# Substitutions in a nanobody against FabZ

The target is 3-hydroxyacyl-[acyl-carrier-protein] dehydratase FabZ from Alphaproteobacteria.

Target sequence: MSEPKILEYNDIINLIPHRYPMLLVDQVKVTEIHEEAIGYKNVTINESFFQGHFPEKPIMPGVLIIEALAQTSGTLVMYGLVMEKNKLQPENAVVYLMSIASARFIKPVLPGHRVELRVKNMQRRGMVWKFKGQAYVDDELCAEAEYKAMIAEKKA

Starting nanobody: QVQLQESGGGLVQAGGSLRLSCAASGTILNVFFAGWYRQAPGKERELVAGILNESITHYADSVKGRFTISRDNAKNTVYLQMNSLKPEDTAVYYCAVLVYEDEDDFQRRMYWGQGTQVTVSS

The predicted pose of the binder on its target:
């Protein structure tokens, strides 16, 4: 049974290419290498997407919650590639969101919320990984999705 | 461009200890992953221990509790402390680092040392 590993901002930006304003994850706790992680996002009124979504009522866009889940999954995948032997060289690998099979938006995510982005590897077939992701605020489910990510070689 | 020099290998009795050092040709502040790998004859190279940035470590199950990776940024050196050595730890040990070459392009490059032999006799 391995101890969880807490990845901070500087660790995350070394593992995935996302940067301001599209980097949506503040911290990632890897609970089981290759298998499970919890991303964290502190949602503040200063987020750029609130300017347009919506001018009268700030609500985090559901598609960006899915993006945050995907970034958490990408961090988990890249952490595993860097910290264990893999067929792909870590220097060339990136993770792309390939498809979203399902998504449900149950409760709004608002400024002031701290979101737990719980992701679990459901299946890997070659370079494609299937994930289940669930976003929680104060232990209440706000959104969930099933999606596929692809590990690909960057360059060319 | 990073050049790595391993030292500290050798012959040791089972149950003994060795400390491997990996000195870099320049600062390792831009190294976000450093690792020790080993390759025994007829086997694939495996990661033995890795350190992400300065403190997040991971170990192969076969060495967990016996080996410790660390880094000293002031000396530009990565270490592997190997305790309670077993004959099955016999291998060539390689230091490797993963650096950013271009922050704007998210380009990373892995550099390898030439290896140092560790032989554990029974």
């Amino acid at each position: 049974m391995s101890e969880p590993k807490i990845l901070e901002y500087n660790d995350i930006i070394n593992l995935i290419p996302h940067r301001y304003p599209m980097l949506l994850v503040d911290q990632v706790k890897v609970t089981e290498i290759h298998e499970e992680a919890i991303g964290y996002k502190n949602v503040t009124i200063n987020e750029s997407f609130f300017q347009g979504h919506f001018p009268e009522k700030p609500i985090m866009p559901g598609v960006l919650i899915i993006e945050a889940l995907a970034q958490t999954s990408g961090t988990l995948v890249m952490y595993g590639l860097v910290m264990e032997k893999n067929k792909l060289q870590p220097e060339n690998a990136v993770v792309y969101l390939m498809s979203i099979a399902s998504a449900r938006f149950i409760k709004p995510v608002l400024p002031g919320h701290r979101v737990e982005l719980r992701v679990k590897n459901m299946q890997r077939r070659g370079m494609v990984w299937k994930f289940k992701g669930q976003a929680y605020v104060d232990d209440e489910l706000c959104a969930e999705a099933e999606y596929k990510a692809m590990i690909a070689e960057k360059k060319a | 461009q990073v050049q790595l020099q391993e030292s500290g290998g050798g012959l040791v009795q089972a149950g003994g200890s060795l400390r491997l050092s990996c000195a870099a040709s320049g600062t390792i502040l831009n190294v976000f992953f450093a690792g020790w790998y080993r390759q025994a004859p007829g086997k694939e190279r495996e990661l033995v221990a890795g350190i992400l940035n300065e403190s997040i470590t991971h170990y192969a199950d076969s060495v967990k509790g016996r080996f410790t990776i660390s880094r000293d940024n002031a000396k530009n050196t990565v270490y592997l402390q190997m305790n309670s050595l077993k004959p099955e730890d016999t291998a060539v040990y390689y230091c490797a680092v993963l650096v950013y070459e271009d922050e704007d392009d998210f380009q990373r490059r892995m550099y390898w040392g030439q290896g140092t032999q560790v032989t554990v006799s029974s």

All structures and binding changes here are computational predictions, not measurements.

## p.Tyr100Arg and p.Met110Arg

Would adopting p.Tyr100Arg and p.Met110Arg improve the starting design?

Yes, an improvement is predicted, and this candidate becomes the baseline. In CDR3, Arg110 keeps methionine's backbone hydrogen bond to target Glu91, adds a salt bridge to it, and engages target Leu88. Arg100 loses tyrosine's hydrogen bonds to the target backbone at Ile13 and Asn14 and sits near the target's like-charged Arg19. Position 110 seems the likelier source of the gain, though neither substitution is tested alone.

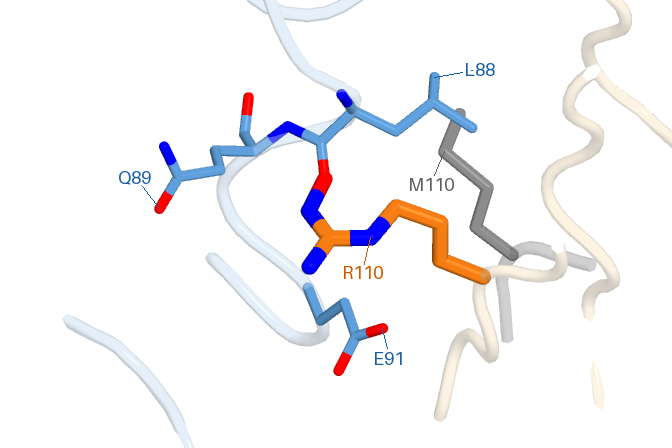
The p.Met110Arg site, with the old side chain gray, the new one orange, and target Leu88, Gln89 and Glu91 blue. These views use one predicted model apiece and draw its polar contacts as dashes; the text goes by what most predictions agree on, which may be fewer bonds.

## p.Ile56Met and p.Asp105Ser

Would p.Ile56Met with p.Asp105Ser make a stronger or weaker binder?

Much weaker, the model predicts, and it finds no reliable pose. In the baseline, CDR2's Ile56 rests against target Lys5, Leu7 and Tyr79, while CDR3's Asp105 only grazes target Lys154. Flexible methionine may fit that patch less well than branched isoleucine.

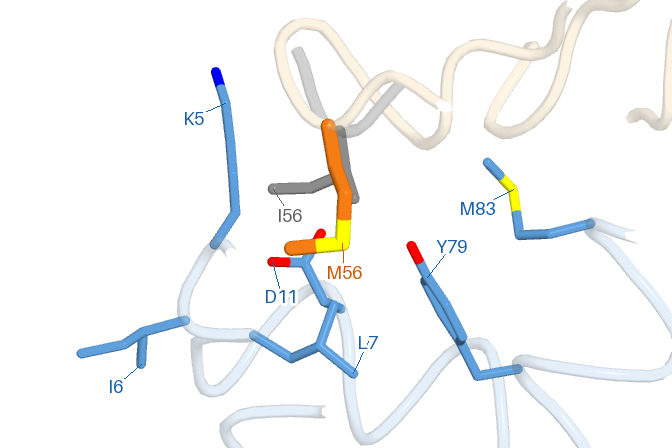
The p.Ile56Met site beside target Lys5, Leu7 and Tyr79.

## p.Phe32Gln and p.Arg100Ile

Do p.Phe32Gln and p.Arg100Ile weaken the interaction?

Yes, the predicted loss is large. The ring of Phe32 in CDR1 lies against target Asn14, and losing it may outweigh any relief from removing the charge near target Arg19. Without a trustworthy pose, this remains conjecture.

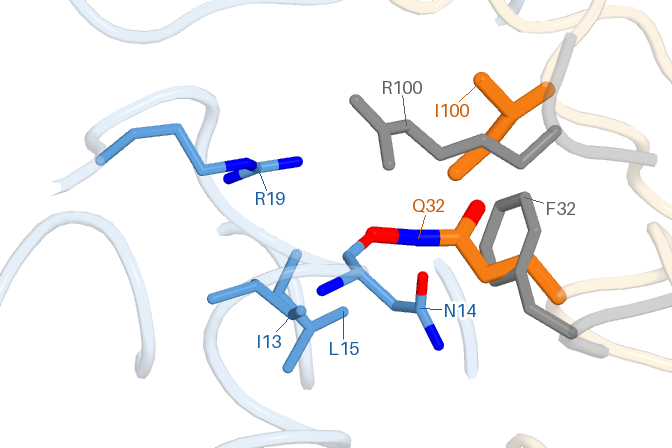
Substitutions p.Phe32Gln and p.Arg100Ile near target Asn14 and Arg19.

## p.Ile56Tyr and p.Arg110His

Would switching to p.Ile56Tyr and p.Arg110His improve the baseline?

No, a major setback is predicted, with no dependable placement. Tyrosine may crowd the target's Lys5 and Leu7, and the shorter, mostly neutral histidine is unlikely to reproduce arginine's salt bridge to target Glu91.

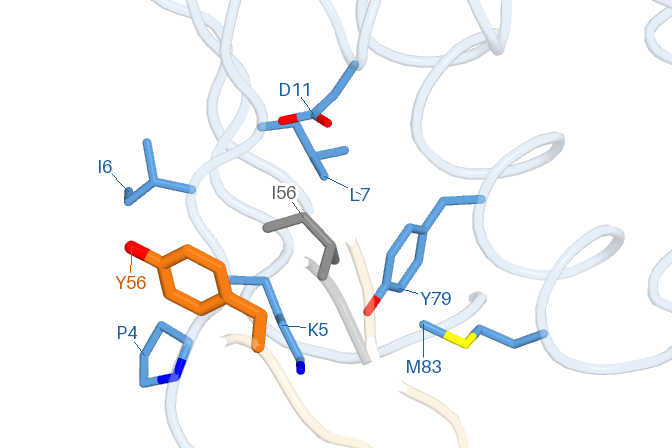
The p.Ile56Tyr site with target Lys5, Leu7 and Tyr79.

## p.Phe33Trp and p.Glu54Ser

Is the candidate with p.Phe33Trp and p.Glu54Ser stronger or weaker?

Stronger, by prediction, and both substitutions carry forward. In CDR2, Glu54 has no steady partner, whereas Ser54 hydrogen-bonds to target Asp11. In CDR1, Trp33 keeps phenylalanine's contact with target Val82 but loses the target's Met83 and Leu88. Placing a hydroxyl instead of an acid near an aspartate plausibly helps, but its effect is not isolated.

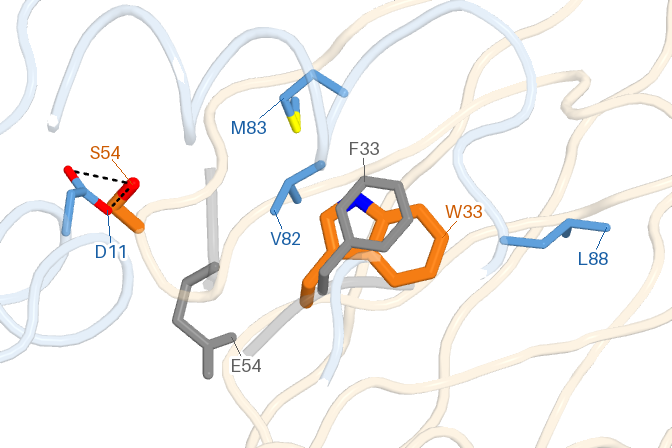
Substitutions p.Phe33Trp and p.Glu54Ser with target Asp11, Val82, Met83 and Leu88.

## p.His58Asp and p.Gln107Asp

Do p.His58Asp and p.Gln107Asp loosen the interaction?

Yes, greatly, in the model. CDR2's His58 packs against target Met83 and hydrogen-bonds to target Glu84, while Asp58 hardly reaches the surface. In CDR3, Asp107 replaces a glancing contact with a salt bridge to target Lys154, but Arg110 loses its bridge to target Glu91. The losses appear to dominate.

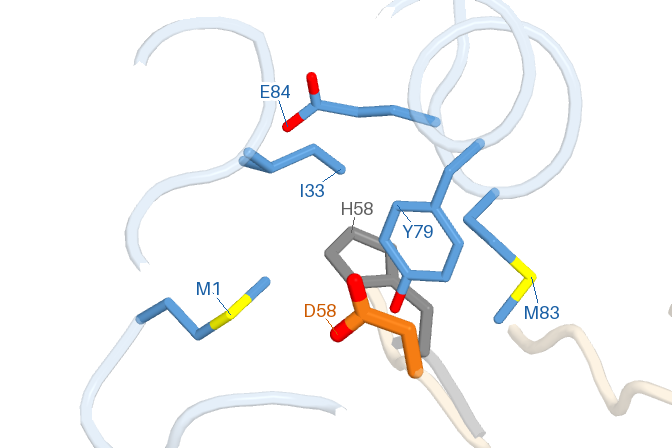
The p.His58Asp site near target Tyr79, Met83 and Glu84.

## p.Phe32His and p.Thr57Glu

Would p.Phe32His and p.Thr57Glu give a better design?

No, the computed setback is large and the pose uncertain. Histidine offers target Asn14 a smaller, more polar ring. CDR2's Thr57 bonds to target Lys5 through its backbone, which glutamate could also do, so that contact alone explains little.

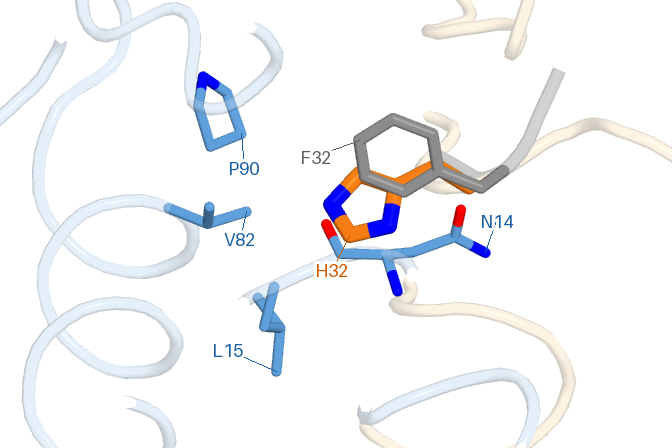
The p.Phe32His site beside target Asn14 and Leu15.

## p.Ile56Val and p.His58Asp

Would binding be stronger or weaker with p.Ile56Val and p.His58Asp?

Weaker, the model suggests. Val56 still touches target Lys5 and Leu7. The binder's Asp58 retains contact with target Met83 and trades histidine's hydrogen bond to target Glu84 for one to target Tyr79. Its Leu52 also leaves target Met83, so looser packing may contribute.

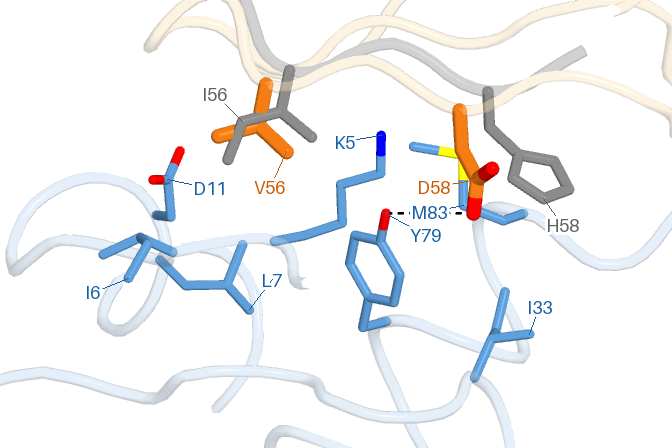
Substitutions p.Ile56Val and p.His58Asp with target Lys5, Leu7, Tyr79 and Met83.

## p.Trp33Phe, p.His58Asp and p.Gln107Asp

Do p.Trp33Phe, p.His58Asp and p.Gln107Asp weaken the interaction?

No, the predicted interaction tightens, and this becomes the baseline. Restored Phe33 regains target Met83. Asp58 gives up histidine's bond to target Glu84 for a salt bridge to target Lys85, while Asp107 pairs with target Lys154 and hydrogen-bonds to target Asn92.

The same two aspartates fare much worse alongside Trp33, so binder position 33 makes the difference between those candidates. Perhaps the smaller ring lets the nanobody settle where Asp58 can reach its lysine partner.

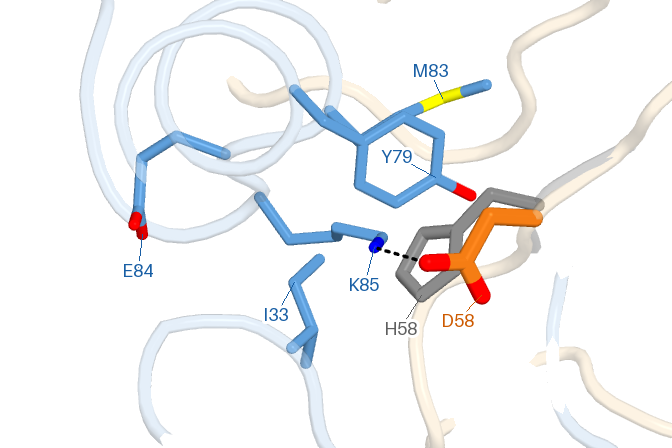
The p.His58Asp site with target Met83, Glu84 and Lys85.

## p.Ile56Val and p.Arg109Lys

Would the baseline benefit from p.Ile56Val and p.Arg109Lys?

No, a large setback is expected. Val56 keeps target Lys5 and Leu7, and CDR3's Lys109 loses only a faint touch on target Glu91. Elsewhere, the salt bridge from Asp58 to target Lys85 disappears, suggesting that conservative substitutions can shift neighboring contacts.

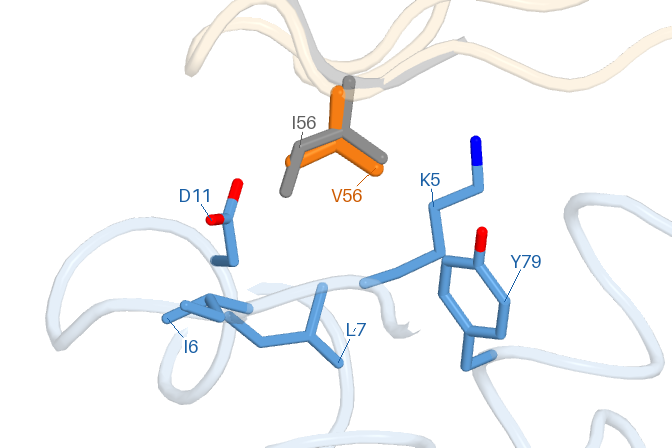
The p.Ile56Val site beside target Lys5 and Leu7.

## p.Phe32Tyr and p.Leu52Phe

Do p.Phe32Tyr and p.Leu52Phe make a stronger or weaker candidate?

Far weaker, by computation. Tyr32 still meets target Asn14, and CDR2's Phe52 adds target Val82 to leucine's contacts with target Tyr79 and Met83. However, framework residues Tyr37 and Leu47 lose target Leu88 and Glu84, respectively. The added bulk may push the surfaces apart.

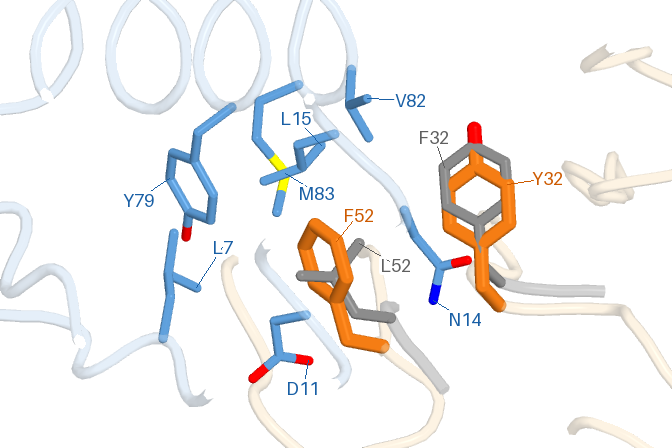
Substitutions p.Leu52Phe and p.Phe32Tyr with target Asn14, Tyr79, Val82 and Met83.

## p.Phe33Asn, p.Asp105Thr and p.Phe106Leu

Does binding suffer with p.Phe33Asn, p.Asp105Thr and p.Phe106Leu?

Yes, predicted binding falls sharply, and no convincing pose emerges. In the baseline, Phe33 covers target Val82 and Met83, while CDR3's Phe106 lies against target Asn14 through Pro17 and Val94. Removing both rings probably sacrifices hydrophobic packing.

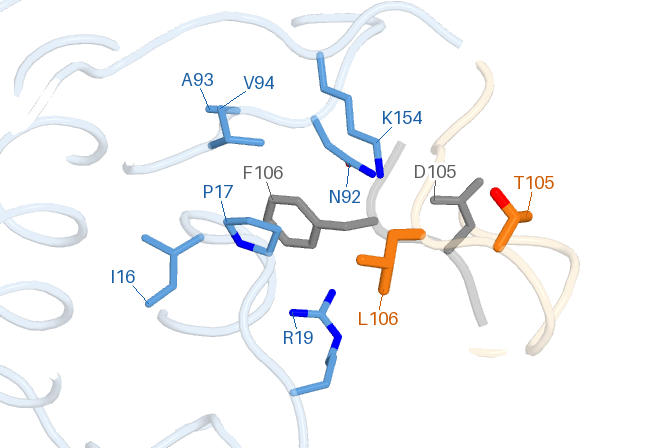
Substitutions p.Phe106Leu and p.Asp105Thr near target Ile16, Pro17, Val94 and Lys154.

## p.Ala34Ser, p.Ser54Thr and p.Arg110Met

Would p.Ala34Ser, p.Ser54Thr and p.Arg110Met be an upgrade?

No, the model predicts a major setback. CDR1 position 34 has no steady contact either way, and Thr54 keeps the hydrogen bond to target Asp11. Met110 loses arginine's packing against target Leu88 and Glu91 and its bond to the backbone of target Gln89. That may matter, as may the lost salt bridge to target Lys85.

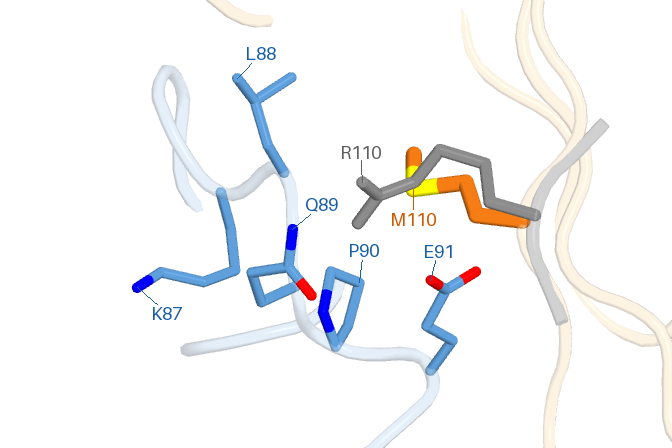
The p.Arg110Met site with target Leu88, Gln89 and Glu91.

## p.Val31Ile and p.Ile56Val

Is binding stronger or weaker with p.Val31Ile and p.Ile56Val?

Much weaker, according to the model. Neither residue at CDR1 position 31 steadily touches FabZ, and Val56 retains target Lys5 and Leu7. The salt bridge to target Lys85 vanishes again, though the local contacts do not explain why.

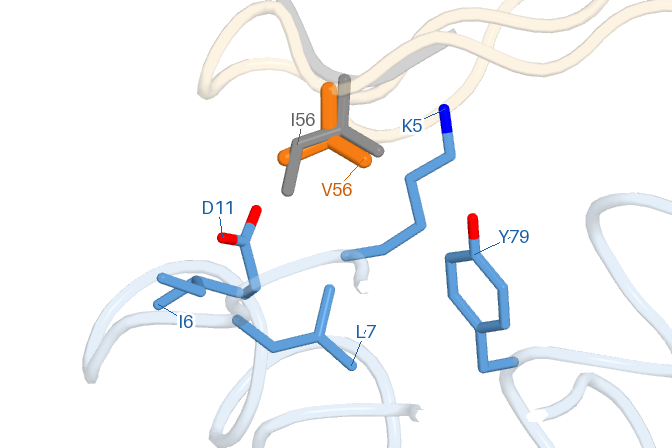
The p.Ile56Val site near target Lys5, Leu7 and Tyr79.

## p.Ser54Thr, p.Asp58His and p.Arg109Lys

Do p.Ser54Thr, p.Asp58His and p.Arg109Lys weaken the interaction?

Yes, the computed drop is large. Thr54 loses serine's bond to target Asp11, and His58 exchanges the salt bridge to target Lys85 for a hydrogen bond to target Glu84. Lys109, like arginine, only brushes target Glu91, so the CDR2 changes seem the likelier cause.

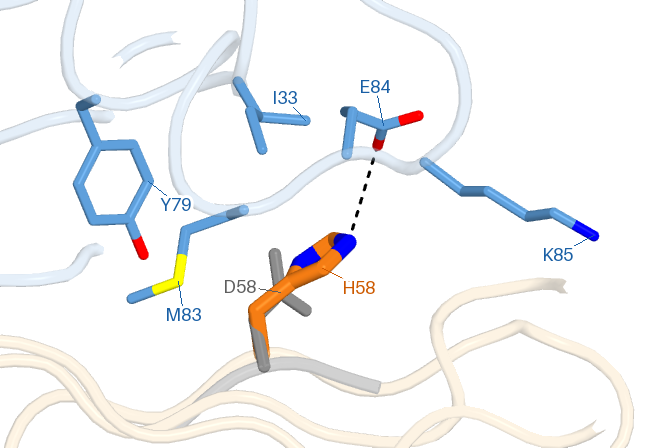
The p.Asp58His site with target Met83, Glu84 and Lys85.

## p.Ser54Thr and p.Asp105Glu

Would adopting p.Ser54Thr and p.Asp105Glu help?

No, a large setback is predicted. Glu105 turns a marginal contact with target Lys154 into a backbone hydrogen bond. That apparently cannot offset Thr54 losing target Asp11 and Asp58 losing its packing against target Met83 and Lys85.

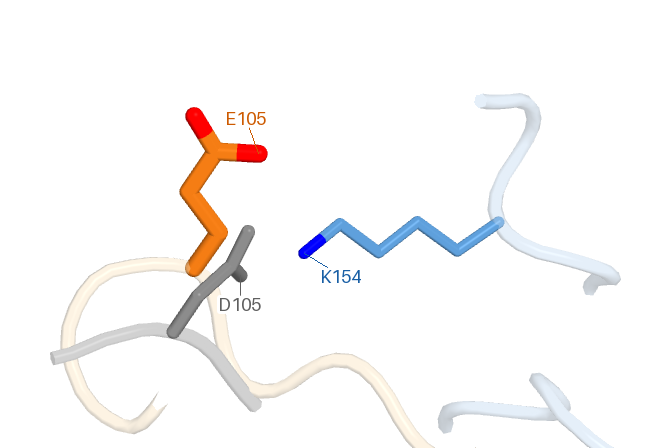
The p.Asp105Glu site beside target Lys154.

## p.Leu52Tyr and p.Ile56Thr

Would p.Leu52Tyr with p.Ile56Thr bind more strongly or more weakly?

Far more weakly, the model suggests, without settling on a pose. Both substitutions put hydroxyls where the baseline packs nonpolar side chains: Leu52 against target Tyr79 and Met83, and Ile56 against target Lys5 and Leu7. Polarity and altered size could both disrupt the fit.

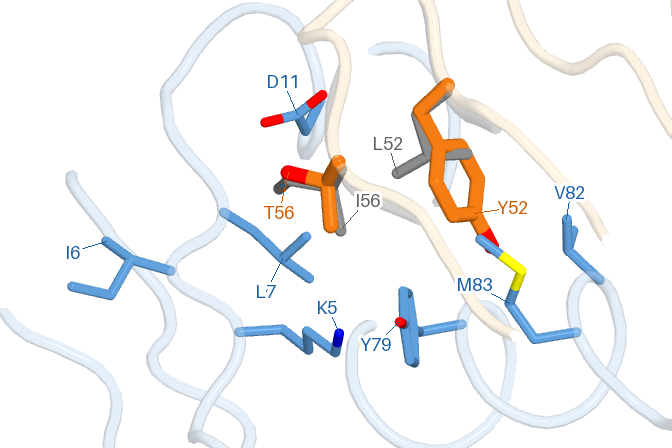
Substitutions p.Leu52Tyr and p.Ile56Thr, overlaid on the baseline's pose, with target Lys5, Leu7, Tyr79 and Met83.

## The final design

The best candidate, predicted to bind far better than the start, carries p.Glu54Ser, p.His58Asp, p.Tyr100Arg, p.Gln107Asp and p.Met110Arg, and its modelled interface is confident.

Final sequence: QVQLQESGGGLVQAGGSLRLSCAASGTILNVFFAGWYRQAPGKERELVAGILNSSITDYADSVKGRFTISRDNAKNTVYLQMNSLKPEDTAVYYCAVLVREDEDDFDRRRYWGQGTQVTVSS

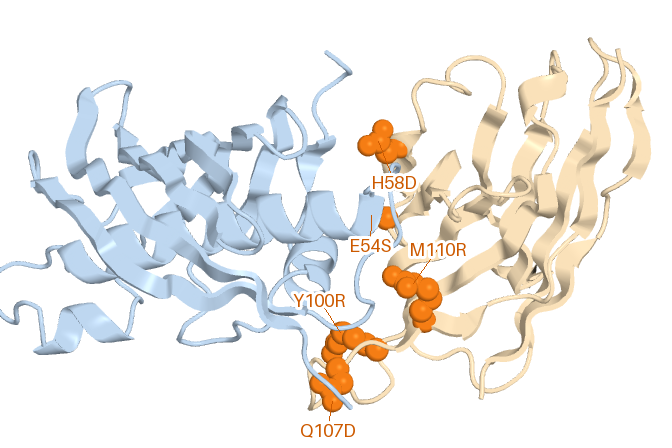
The final complex, with the target pale blue, the binder pale orange, and side chains that differ from the start as orange spheres.

What does this target want from a binder?

The predictions favor closely fitted hydrophobic side chains: Phe32 on target Asn14, Phe33 and Leu52 around target Met83, Ile56 on target Leu7, and Phe106 by target Pro17 and Val94. Around these, they favor a small hydroxyl at binder position 54 for target Asp11, aspartates at 58 and 107 for target Lys85 and Lys154, and arginine at 110 along the target's Leu88 to Glu91 loop.

They disfavor candidates that enlarge the binder's Leu52, replace its Ile56, put polar residues at 32 or threonine at 54, or combine Trp33 with Asp58. Because the substitutions come in groups, most of these single-position preferences remain inferences.